Designing a small helical binder for AcrR

A phenylalanine sits in the middle of this site on AcrR, a transcriptional regulator from Levilactobacillus brevis, with tyrosines and leucines nearby and charged residues farther out. The structures and binding changes that follow are a computer's forecasts, not laboratory observations.

The target sequence is: MRALPNFQQVDLIGLMTRYFELAQREADNQLLLVKNGKIRVLMATFQQVYRRLLAESRILAKAPLTVEDYYIEFFARAVINLSVTWLERGMPESPRLMGQKASRFLLRT

The 86-residue starting binder is: KRRKRRRLKRKLRRLERRKERLERRIERRVRRKVDDSHFSRIDILILIMILLQQALGLIFDDFDDDDGDENSYGNRDRRRRRIRRR

In the starting model, the binder's second helix lays hydrophobic side chains against that phenylalanine, F46, and the target's Y19, Y50 and F75. Its first helix runs along target T45, V49, R52 and L53. Every edit is to the binder, and each mutant is built on and compared with the reference, the best design so far.

The first mutant combines E27Q, D43P, M49H and Q54D, and according to the structural model, binding decreases. No reliable pose emerges. Binder M49 had nestled among target Y19, F46, V79 and I80, a greasy setting for a polar histidine, and proline at 43 could disturb the second helix. Either might contribute.

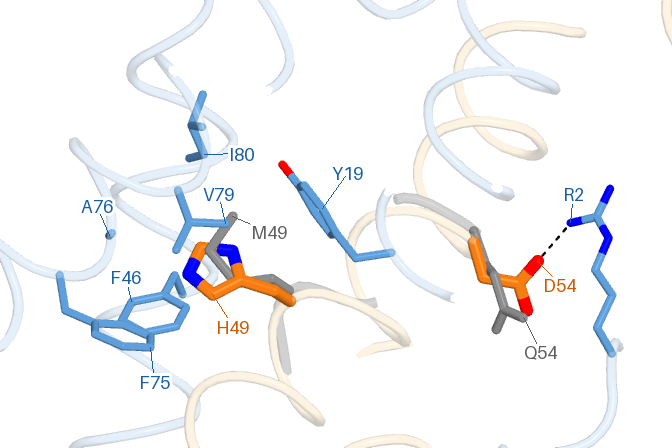
M49H and Q54D with target Y19, F46, V79 and I80, showing old side chains in gray, new ones in orange and target residues in blue. Each close-up shows one of several predicted models, with close polar atoms joined by dashes; only those that persist from model to model count as bonds in the text.

L45I and I48A, placed in the reference, shift predicted binding unfavorably. Both original side chains touch target F46 and Y50, and the mutant cannot be placed with confidence. Isoleucine branches closer to the backbone than leucine, and alanine removes bulk, so the pair may fill this aromatic surface poorly.

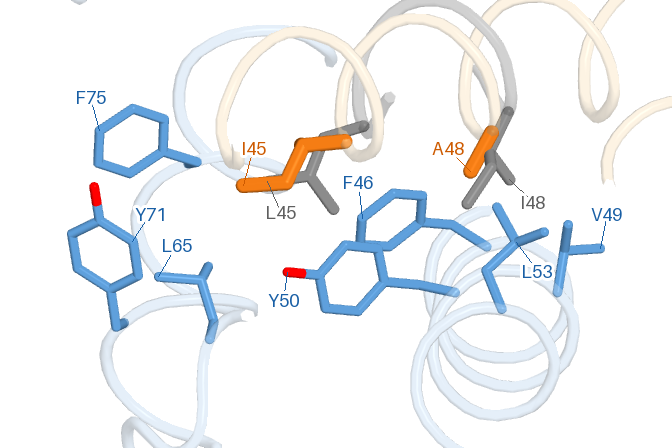
L45I and I48A with target F46, V49, Y50 and F75.

For L56Q with N75A, the computed effect is unfavorable, and the pose is uncertain. Binder L56 had rested against target Q30 and L33, while loop residue N75 had no lasting contact. Making that leucine polar is the likelier cost, though the edits are not separated.

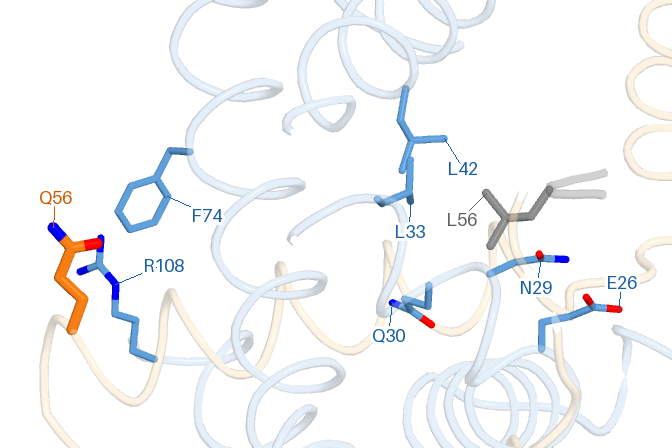
L56Q, overlaid on the earlier design's pose, with target Q30, L33 and L42.

With V30I and I42D, predicted affinity goes down, and the model finds no dependable pose. The first edit slightly enlarges a side chain facing target L53. The second puts a charge where isoleucine met target L12 and F75, and burying a carboxylate there is probably expensive.

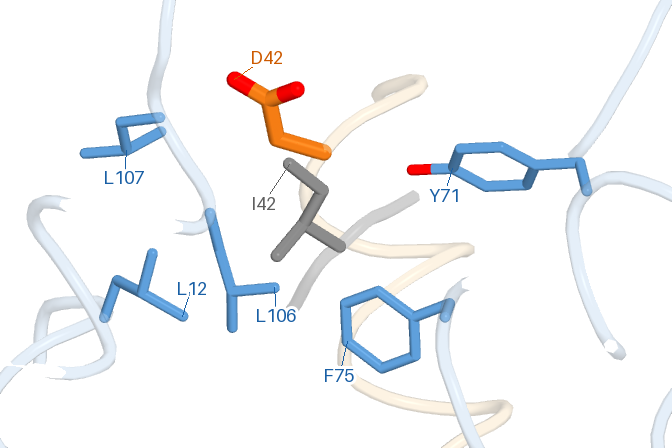
I42D, overlaid on the earlier design's pose, with target L12, F75 and L106.

The R31I and D43Q mutant is predicted to outperform the reference, and replaces it. Arginine at 31 touched only target L53, whereas isoleucine also reaches E56 and I59. Glutamine at 43 keeps the contact with target L15 while removing a charge beside it. Binder V34 and L45 also pick up target I59 and I72, respectively, so broader hydrophobic contact may explain the gain.

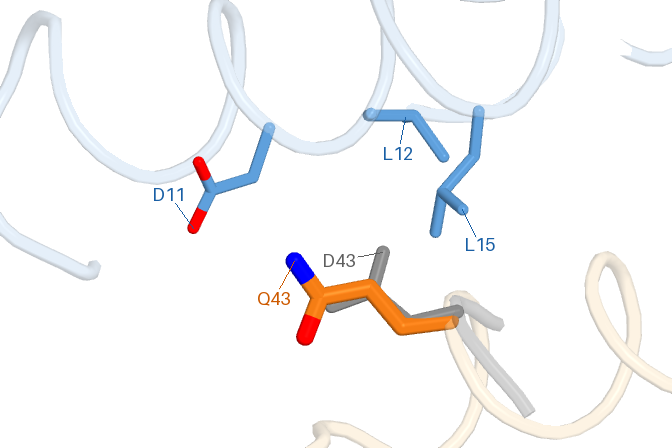
D43Q with target D11, L12 and L15.

Next come E27L and Q54E, which increase binding in the model and are carried forward. Leucine at 27 keeps the contacts with target R52 and L53 and removes a negative charge near target E56, plausibly relieving repulsion. Glutamate at 54 only grazes target L22, which glutamine had leaned on. Binder E20 loses its salt bridge to target R52, but the first helix gains an early foothold: its L8 meets target L32, and its L12 meets target N36 and K38.

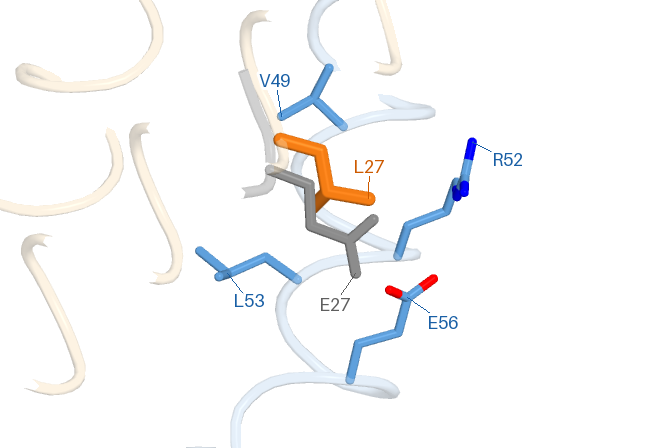
E27L with target R52, L53 and E56.

Adding K33L and S37Y to the reference moves predicted binding in the wrong direction. Neither position had a steady partner, and the tyrosine merely brushes target Q8. The foothold at binder L8 and L12 disappears, which may matter, although these distant edits do not explain why.

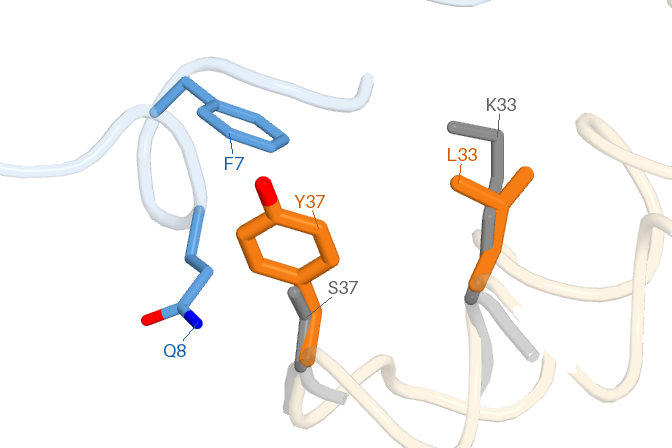
K33L and S37Y with target F7 and Q8.

Pairing D36R with S37Y also has an unfavorable computed effect. Neither position holds the target before or after. Binder L15 loses touch with target L33, but the contacts offer little explanation.

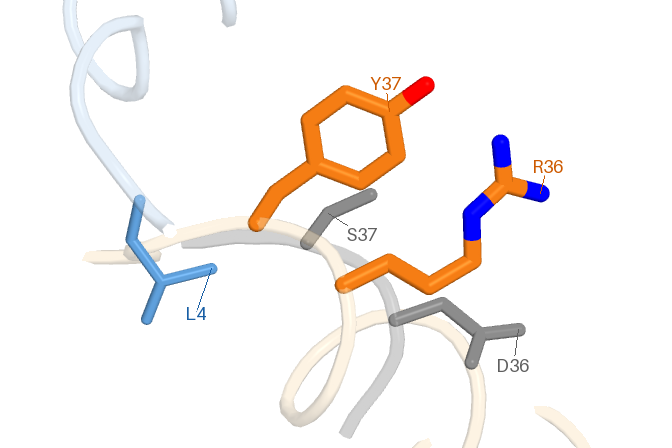
D36R and S37Y with target L4.

For R28A and R29G, predicted affinity falls sharply. Neither position engages the target in either design, yet the foothold is lost again. Glycine in mid-helix favors fraying, so a less stable first helix is one possible cause.

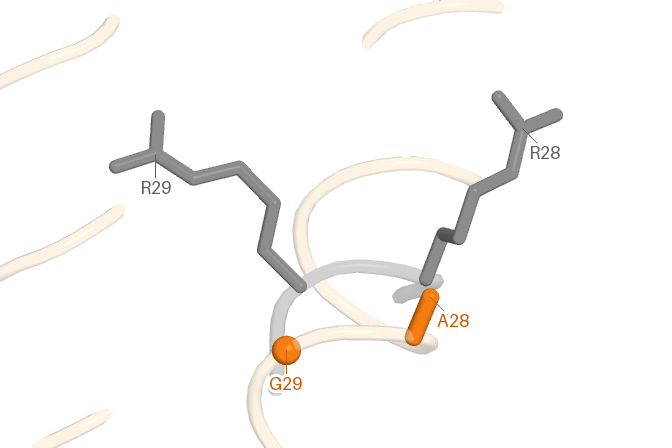
R28A and R29G, with no target residue close enough to draw.

The mutant carrying E23H, I31H, Q53N and F60Y is expected to perform far worse than the reference. The histidines at 23 and 31 gain hydrogen bonds to target R52 and E56, respectively. However, the shorter asparagine at 53 loses target Y19 while keeping its hydrogen bond to Q30, and tyrosine at 60 loses target N29. The foothold goes too. The new hydrogen bonds apparently cannot offset the lost packing.

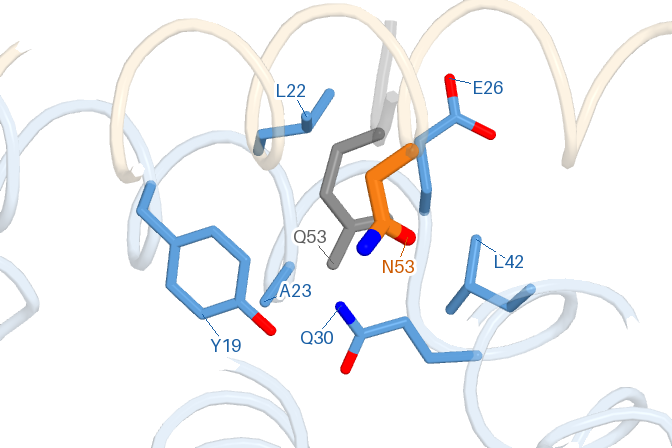
Q53N with target Y19, L22 and Q30.

With Q53S and F60Y, the model has binding decrease greatly and settles on no trustworthy pose. Serine is probably too short to span target Y19, L22 and Q30 as glutamine does. Both shortenings of binder Q53 come with F60Y, though, so the hydroxyl added near target L33 could share the blame.

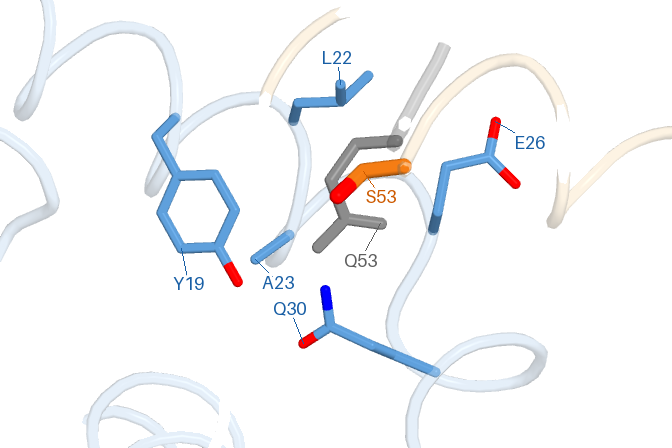
Q53S with target Y19, L22 and Q30.

L8Q, S37Y, G57A and D77P together shift predicted binding favorably and form the new reference. Glutamine at 8 retains target L32. Alanine at 57 sits against target E26, which glycine only skimmed, and may also steady the helix. Binder K11 gains a hydrogen bond to target N29, and binder E54 a salt bridge to target R18, though two contacts with target L33 are lost. Positions 37 and 77 have no steady partner, and S37Y, present in two poorer mutants, may simply be a passenger.

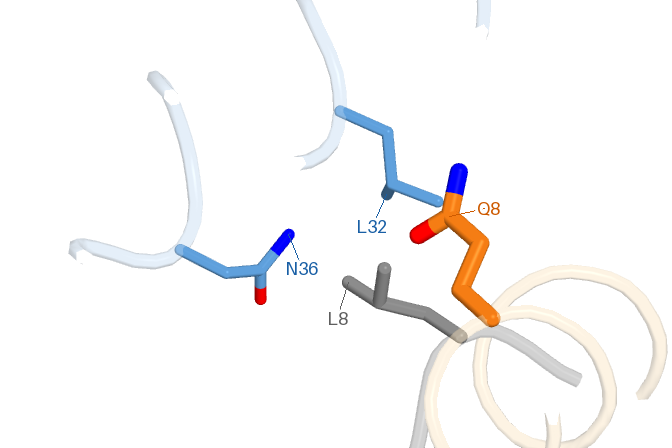
L8Q with target L32 and N36.

The computed effect of K19L, I26A, Q43L and I48R is strongly unfavorable, with no convincing pose. Binder K19 made only glancing contact, but I26 covered target V49, and Q43 hydrogen-bonded to the backbone of target Q8, which a leucine side chain cannot do. Arginine at 48 brings charge to target F46, V49 and Y50. Together with the earlier alanine, this suggests that position 48 needs hydrophobic bulk.

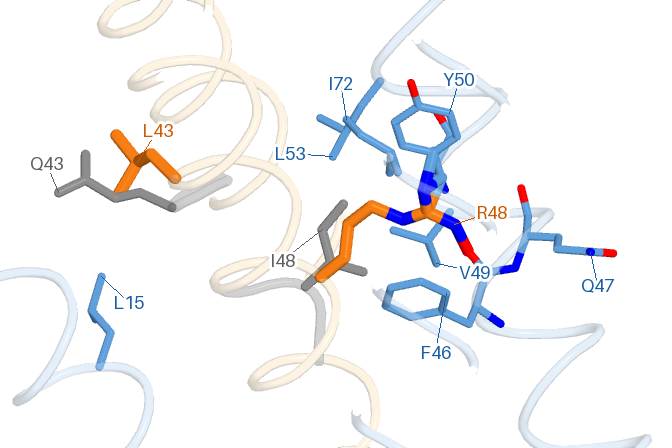
I48R and Q43L with target L15, F46, V49 and Y50.

With E23Q and L52T, predicted affinity drops steeply. Glutamine at 23 loses the salt bridge to target R52 and the contacts with Q48 and V49. The smaller threonine at 52 keeps target T45 but trades L42 for F46. The binder shifts toward target S57 and R58 and gives up its foothold, perhaps because two anchors weaken at once.

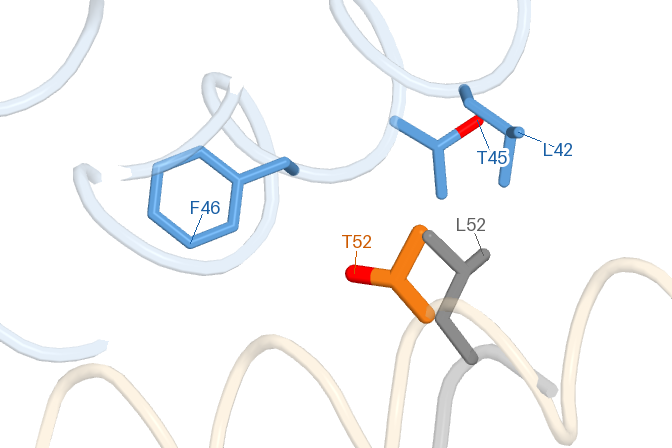
L52T with target L42, T45 and F46.

The F39L and I50V mutant is predicted to fare much worse than the reference. Leucine at 39 finds target V10, a new contact for this loop position, but valine at 50 no longer reaches target L15, keeping R18 and Y19. The foothold also slips. New peripheral contacts seem a poor exchange for those losses.

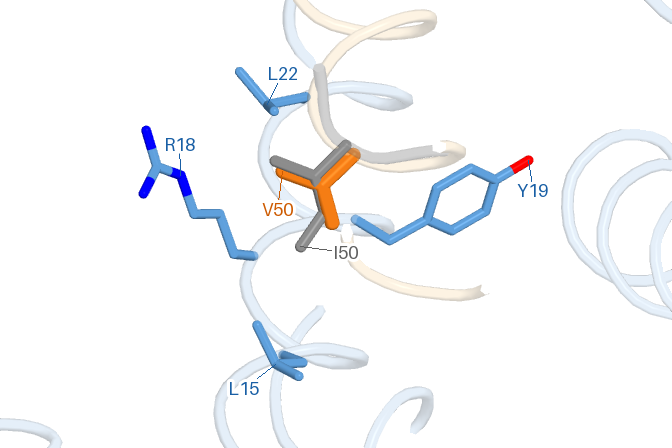
I50V with target L15, R18 and Y19.

K11D, E23L, R41N and Q43F greatly decrease binding, according to the model. Each removes a polar link to the target: position 11's hydrogen bond to N29, 23's salt bridge to R52, 41's salt bridge to E68, and 43's hydrogen bond to the Q8 backbone. Asparagine at 41 finds new hydrogen bonds with target Y50 and the T66 backbone, but these apparently fall short.

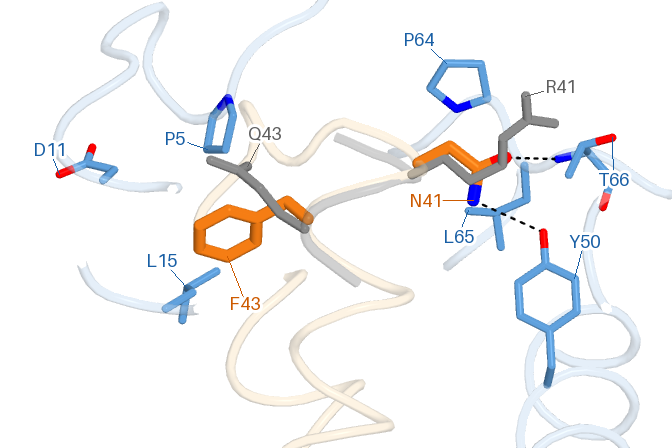
R41N and Q43F with target L15, Y50, L65 and T66.

The best design overall carries L8Q, E27L, R31I, S37Y, D43Q, Q54E, G57A and D77P. It is predicted to bind far better than the start, with a confidently modelled interface.

Its sequence is: KRRKRRRQKRKLRRLERRKERLERRILRRVIRKVDDYHFSRIQILILIMILLQEALALIFDDFDDDDGDENSYGNRPRRRRRIRRR

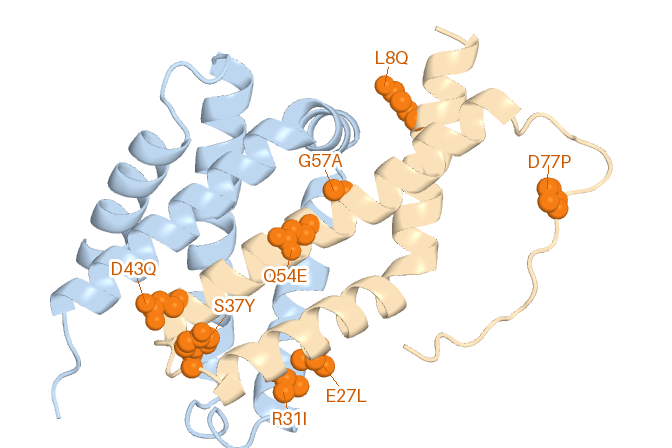
The final complex, with the target in pale blue, the binder in pale orange and side chains that differ from the start as orange spheres.

So what does AcrR want? Since edits always came in groups, single-position preferences are inferences. The predictions favor full-sized hydrophobic side chains on the binder's second helix: I42, L45, I46, I48, M49, I50 and L52, covering the target's L12, L15, Y19, L42, F46, Y50 and F75. On the first helix, they favor binder L27 and I31 against target L53, and an intact foothold from binder positions 8, 11 and 12 to target N29, L32, N36 and K38.

Around that core, they favor polar partners with enough reach. Binder E23, R41 and E54 pair with target R52, E68 and R18, respectively, while binder Q43 and Q53 hydrogen-bond to the target's Q8 backbone and to Q30. Judging by the models, a designer should avoid charging or shrinking the core, putting an acid beside target E56, and introducing proline or glycine into the binding helices, even where the position touches nothing.